A phenylalanine on a strand, next to a helical stretch of the chain, was the landmark of this site on a DUF5615 domain-containing protein from an unclassified Cenarchaeum. The binder was a 117-residue nanobody. Nothing was assayed: all structures and effects on binding were computed predictions.

Target sequence: MGTSVLVDAQTKGWGTDNEEQIRQAYTDVKYVGESPNLPSDSSDHVIASYCLDNDCDLLTQDKKAYTPWLDQGVDKVHISIFSRGKQTIYLVQKA

Starting nanobody: QVQLQESGGGLVQPGGSLRLSCAASGSTLFINEMGWYRQAPGKQRELVAAITNGGSTKYADSVKGRFTISRDNAKNTVYLQMNSLKPEDTAVYYCTARLAPRPDPYWGQGTQVTVSS

Predicted starting complex, target first:
Amino acid sequence: MGTSVLVDAQTKGWGTDNEEQIRQAYTDVKYVGESPNLPSDSSDHVIASYCLDNDCDLLTQDKKAYTPWLDQGVDKVHISIFSRGKQTIYLVQKA
Amino acid sequence: QVQLQESGGGLVQPGGSLRLSCAASGSTLFINEMGWYRQAPGKQRELVAAITNGGSTKYADSVKGRFTISRDNAKNTVYLQMNSLKPEDTAVYYCTARLAPRPDPYWGQGTQVTVSS
């Protein structure tokens, strides 16, 4: 059960704009760039490691952000697609 | 929470057509799939059709070629066009919506479809 989600740096605006509904789905909502562990320039590999270590889903605008998840031993990911206005947002979850 | 409202059910003759609609309201941001299940009296609930946000569809073998699922993302509404209806299509049709991260869908109240002379 994914109760935590991480919003990557380029997705922060969308995340804050939709935070109420995100918090209805997730009890813990985190943003890249809001802790020393995850500075705003964190690589996709670092973000994937964080999500896997912390059982955290990922909200991103980068369709390929899932790739390091597979490199780090995840057999499958689920990718859900959401649009709000002109933005396409992906939710990456371990399968 | 999400509320699902079905409409469009009714009585139709064999060979006829109906169009079901289901509108989602409430916390709809993370709907990632909507669809239709049906349950005839004394039978188990079965998948009829589903469509993802990305537009991928799936259909039960028994309805393939006769039913078409579609969605209007702006209205959070899914449609089921049912053509060439047969008496065996008689059932209560339930709208479903899957919301990430939950594995289980939300269910509508159901709408009766009856195909009879």

Numbering runs sequentially along each chain, without an antibody scheme. Initially, the nanobody's CDR1 placed L29 against target W14 and Q21, and F30 among target I22, A25, Y26, L59 and that phenylalanine, F82. CDR2 reached the strand at target I81, and CDR3 lay by target A25 and Y26. Each trial mutated the best design so far, called the parent.

## Trial 1: positions 32 and 53

N to A at position 32 plus N to R at position 53, versus the parent: predicted advantage to the parent. Binder N32 (CDR1) had hydrogen-bonded to target S80 and touched F82, while N53 (CDR2) had bonded to the target's I81 backbone. The variant could not be placed reliably, so neither mutation could be singled out.

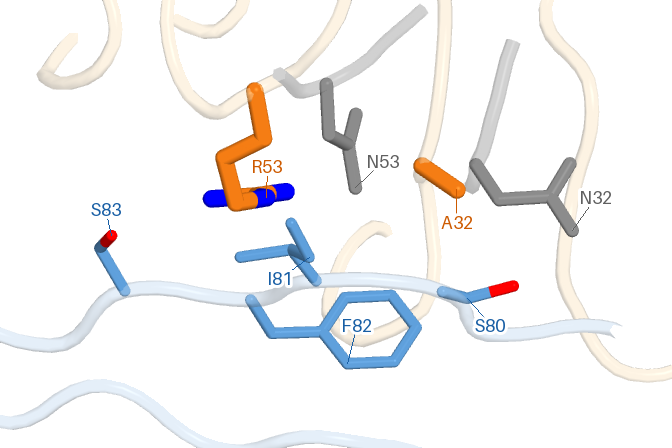
N to A at 32 and N to R at 53 near target S80, I81 and F82, with old side chains gray, new ones orange and target residues blue. These views use one predicted model apiece and draw its polar contacts as dashes; the text goes by what most predictions agree on, which may be fewer bonds.

## Trial 2: positions 29 and 30

With L to I at position 29 and F to I at position 30, predicted engagement of the target waned sharply. Both CDR1 residues had made hydrophobic contacts, and no dependable pose emerged without them. Isoleucine is also hydrophobic, but its branch beside the backbone may have fitted poorly at one or both positions.

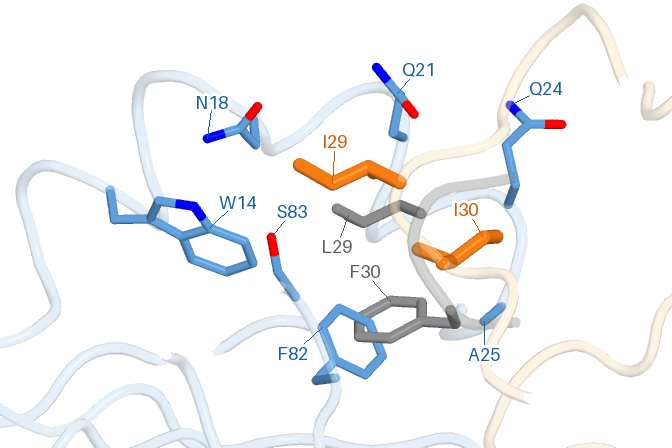
L to I at 29 and F to I at 30, with target W14, Q21, A25 and F82.

## Trial 3: positions 30 and 101

With F to Q at position 30 and P to I at position 101, the modelled binder held the target far less firmly. Binder P101 (CDR3) had rested on target G2, A25 and Y26. The new pose was uncertain. A polar amide plausibly suited F30's greasy pocket badly, though replacing the proline could also have mattered.

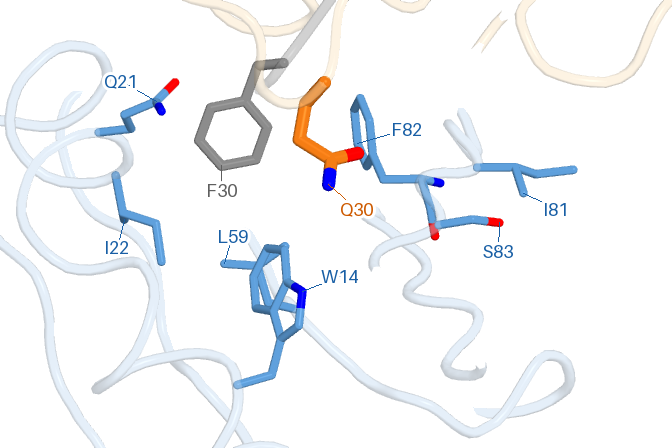
F to Q at 30, overlaid on the earlier design's pose, with target I22, L59 and F82.

## Trial 4: positions 27 and 54

There was reason to expect that S to G at position 27 with G to A at position 54 made binding weaker. Binder S27 (CDR1) had hydrogen-bonded to target Q24, whereas glycine only grazed Q21 and Q24. Position 54 (CDR2) made no lasting contact either way. The missing hydroxyl was a possible cause, but was not tested alone.

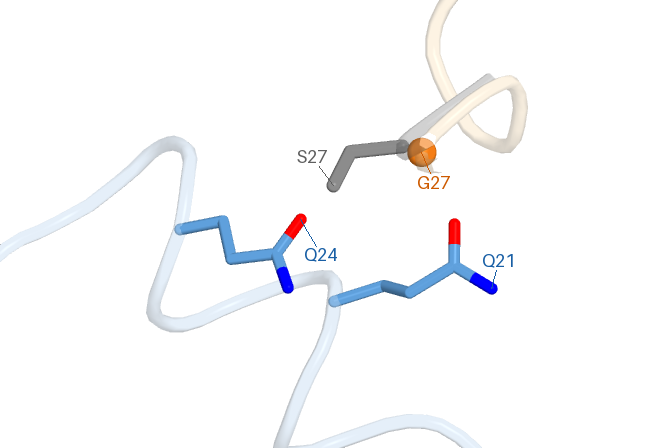
S to G at 27, beside target Q21 and Q24.

## Trial 5: position 101

The predicted effect of P to G at position 101 was negative. The proline ring that had met target G2, A25 and Y26 was gone, and the variant had no trustworthy pose. Glycine may have loosened CDR3 without offering anything in return in this parent.

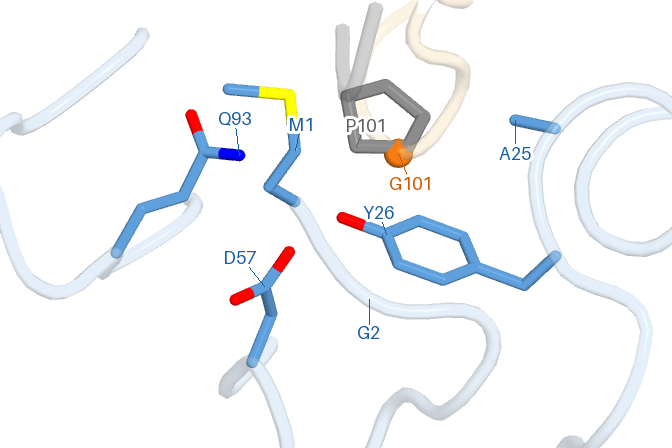
P to G at 101, near target G2, A25 and Y26.

## Trial 6: positions 30 and 101

F to L at position 30 plus P to G at position 101, versus the parent: predicted advantage to the variant, which became the new parent. Binder L30 kept the contacts with target I22, A25, Y26 and F82, but not L59. The G101 backbone hydrogen-bonded to target T3. Binder L99 settled against target Q24 and A25, and S27 traded its bond to Q24 for simple contact.

Since the same glycine had hurt alone, leucine made the difference in that background. Perhaps the smaller side chain let the loops reseat. Leucine was never tried with the proline retained.

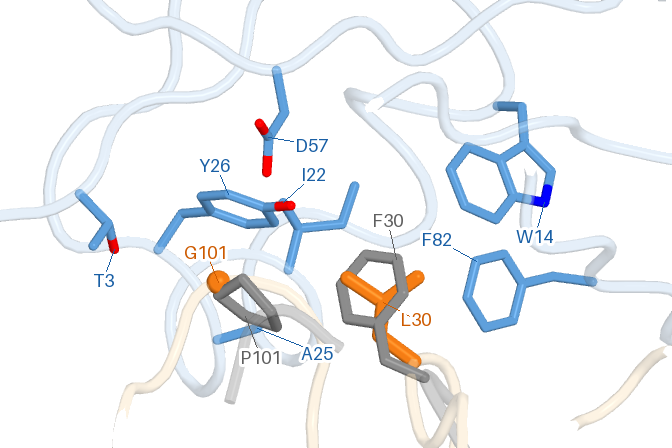
F to L at 30 and P to G at 101, with target T3, I22, A25, Y26 and F82.

## Trial 7: positions 30 and 31

Predicted engagement fell steeply with L to I at position 30 and I to W at position 31. Binder L30 had occupied the hydrophobic pocket, while I31 had only brushed target F82. No reliable pose remained. The altered branching, the bulky indole or both could have disrupted CDR1.

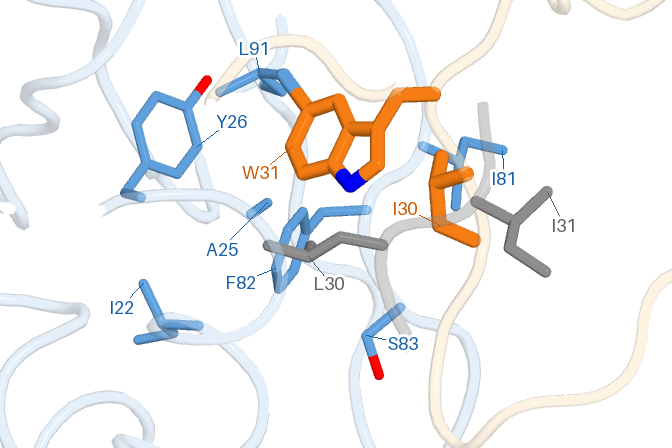
L to I at 30 and I to W at 31, with target I22, A25, Y26 and F82.

## Trial 8: position 99

With L to A at position 99, the binder was predicted to hold the target less firmly. This CDR3 leucine had covered target Q24 and A25, and alanine made no consistent contact. Binder L30 also lost touch with A25, suggesting that L99 helped seat CDR1 as well.

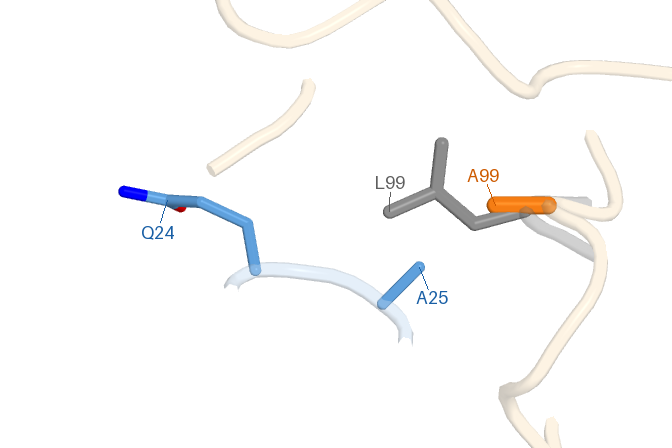
L to A at 99, opposite target Q24 and A25.

## Trial 9: position 32

N to F at position 32 was expected to make binding much weaker. In this parent, binder N32 lay against target F82. Pairing two aromatic rings might sound attractive, but the variant could not be positioned with confidence, probably because there was too little room.

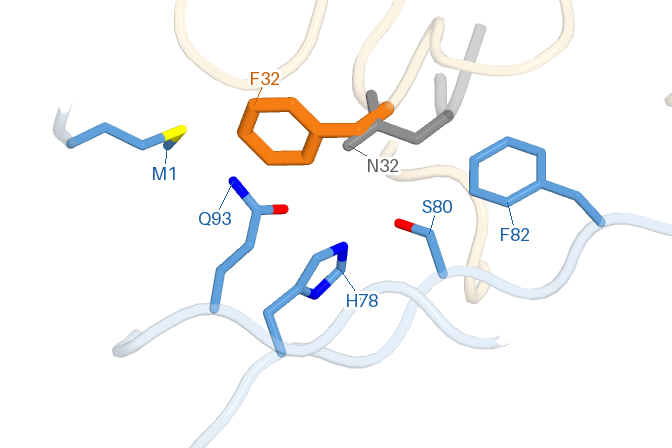
N to F at 32, near target S80, F82 and Q93.

## Trial 10: position 54

The computed effect of G to N at position 54 was positive, and the mutation was carried forward. Glycine had made no lasting contact. Asparagine hydrogen-bonded to the backbone of target I79 and I81 and leaned on I81. Its amide can both donate and accept hydrogen bonds, which likely suited the strand's available backbone groups.

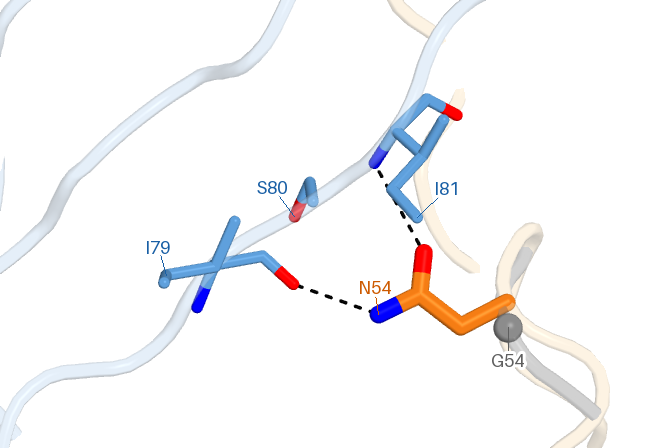
G to N at 54, alongside target I79, S80 and I81.

## Trial 11: positions 27 and 29

S to H at position 27 plus L to I at position 29, versus the parent: the prediction favored the parent. Histidine extended the serine's contact with target Q24 to E20 and Q21. Isoleucine preserved the leucine's contacts with target W14, N18 and Q21, including the backbone bond to Q21. Binder L30 lost target A25, hinting at a shifted loop, but the contacts did not clearly explain the setback.

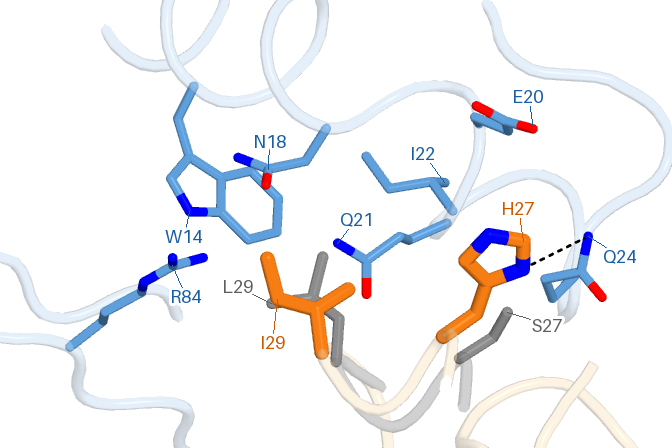
S to H at 27 and L to I at 29, with target W14, N18, E20, Q21 and Q24.

## Trial 12: position 101

Modelled engagement by the variant with G to M at position 101 waned greatly. In this parent, glycine only skimmed target T3, A25, Y26 and Q93. Methionine reached target M1, G2 and Y26, while binder L30 again lost A25. The long side chain may have gained peripheral contact at the expense of the central fit.

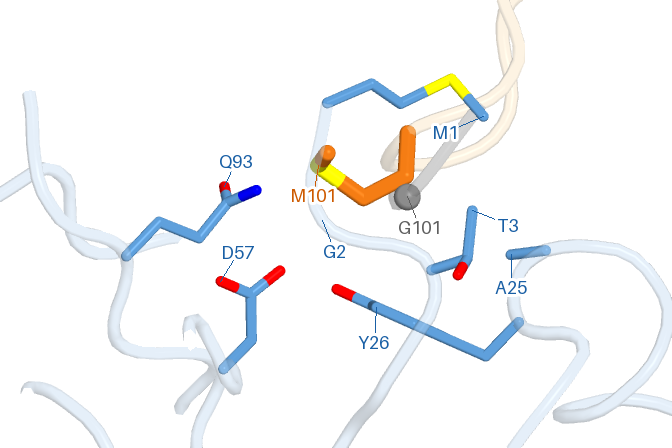
G to M at 101, with target M1, G2, T3 and Y26.

## Trial 13: position 53

With N to V at position 53, the binder held the target more firmly in the model, and this became the parent. Asparagine had bonded to the target's I81 backbone and touched F82. Valine sat against S80 and F82, while binder N32 drew back from F82. With N54 already bonding to the strand, a compact nonpolar neighbor for the ring was apparently more useful than another amide.

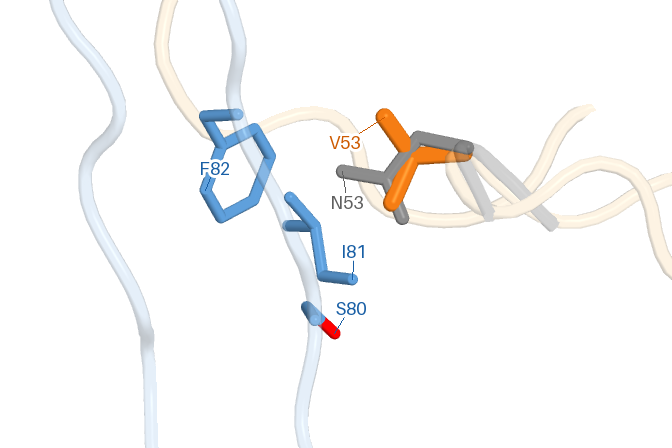
N to V at 53, beside target S80, I81 and F82.

## Trial 14: positions 53 and 102

There was reason to expect far weaker binding from V to Y at position 53 with R to Y at position 102. Besides displacing the valine from target S80 and F82, this removed a CDR3 arginine that bonded to the target's Q24 backbone and touched A25. The pose became unreliable. Crowding at 53 and loss of that bond were both plausible causes.

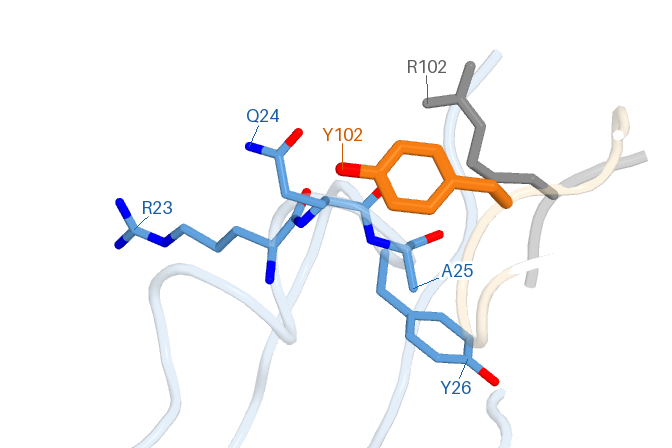
R to Y at 102, overlaid on the earlier design's pose, with target Q24 and A25.

## Trial 15: positions 31 and 99

The predicted effect of I to L at position 31 with L to D at position 99 was strongly negative. Position 31 still only brushed target F82. Aspartate hydrogen-bonded to target Q24 and still touched A25, but binder S27, V53 and A100 lost contact with target Q24, S80 and Y26, respectively. A charge replacing hydrophobic cover was the likelier culprit, though it was not isolated.

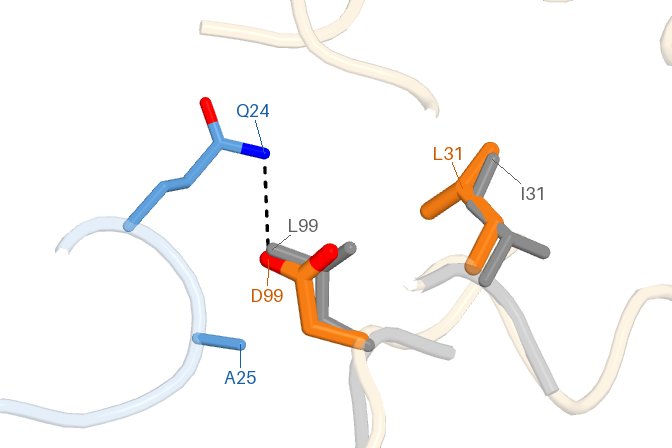
I to L at 31 and L to D at 99, with target Q24 and A25.

## Trial 16: position 32

N to T at position 32 versus the parent: a predicted tie, so asparagine stayed. Both residues only grazed target S80 and F82, with a faint contact moving from Q93 to L91. Either small polar side chain seemed to fit.

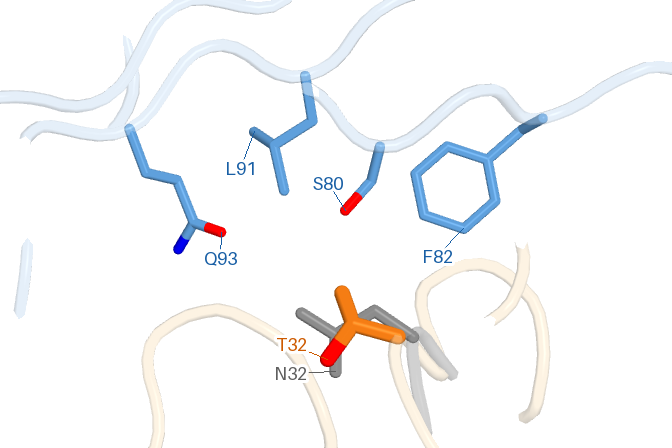
N to T at 32, with target S80, F82, L91 and Q93.

## Trial 17: positions 30 and 99

With L to I at both position 30 and position 99, predicted engagement dropped sharply. The leucines had met the target from either loop, sharing A25, and the variant had no credible pose. Composition was unchanged, so side-chain shape or backbone preference probably mattered, at one position or both.

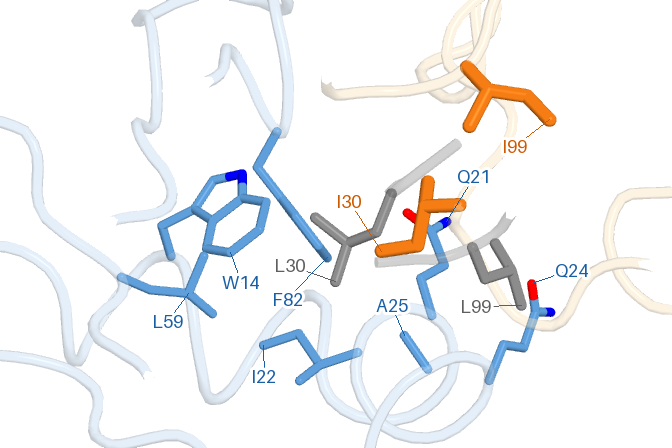
L to I at 30 and 99, with target I22, Q24, A25 and F82.

## The best design and what the target wanted

The best design came from trial 13 and carried F to L at 30, N to V at 53, G to N at 54 and P to G at 101. It was predicted to bind far better than the start, with a confidently modelled interface.

Final nanobody: QVQLQESGGGLVQPGGSLRLSCAASGSTLLINEMGWYRQAPGKQRELVAAITVNGSTKYADSVKGRFTISRDNAKNTVYLQMNSLKPEDTAVYYCTARLAGRPDPYWGQGTQVTVSS

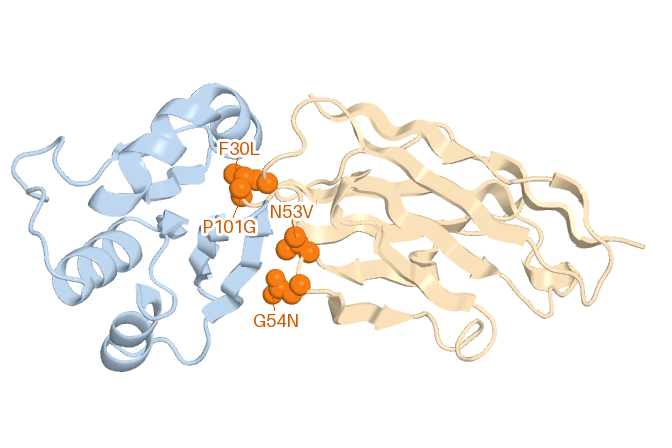
The final complex, with the target pale blue, the binder pale orange and side chains changed from the start as orange spheres.

The predictions favored hydrophobic cover around the target's helical face: binder L29 against W14, N18 and Q21, L30 among I22, A25, Y26 and F82, and L99 over Q24 and A25. Along the strand, they favored compact valine at 53 beside F82 and asparagine at 54 for the I79 and I81 backbone. Glycine suited 101, but only alongside L30. Hydrogen bonds from the binder's T28 and L29 backbones to target Q21, and from R102 to the target's Q24 backbone, supported this arrangement.

They disfavored phenylalanine at 32, methionine at 101 and alanine at 99. Isoleucine or glutamine at 30, large residues at 53 and aspartate at 99 also looked worth avoiding, although each appeared only with another mutation. Touching more target residues was no guarantee of a gain, and every variant in which L30 lost contact with target A25 was predicted to bind worse.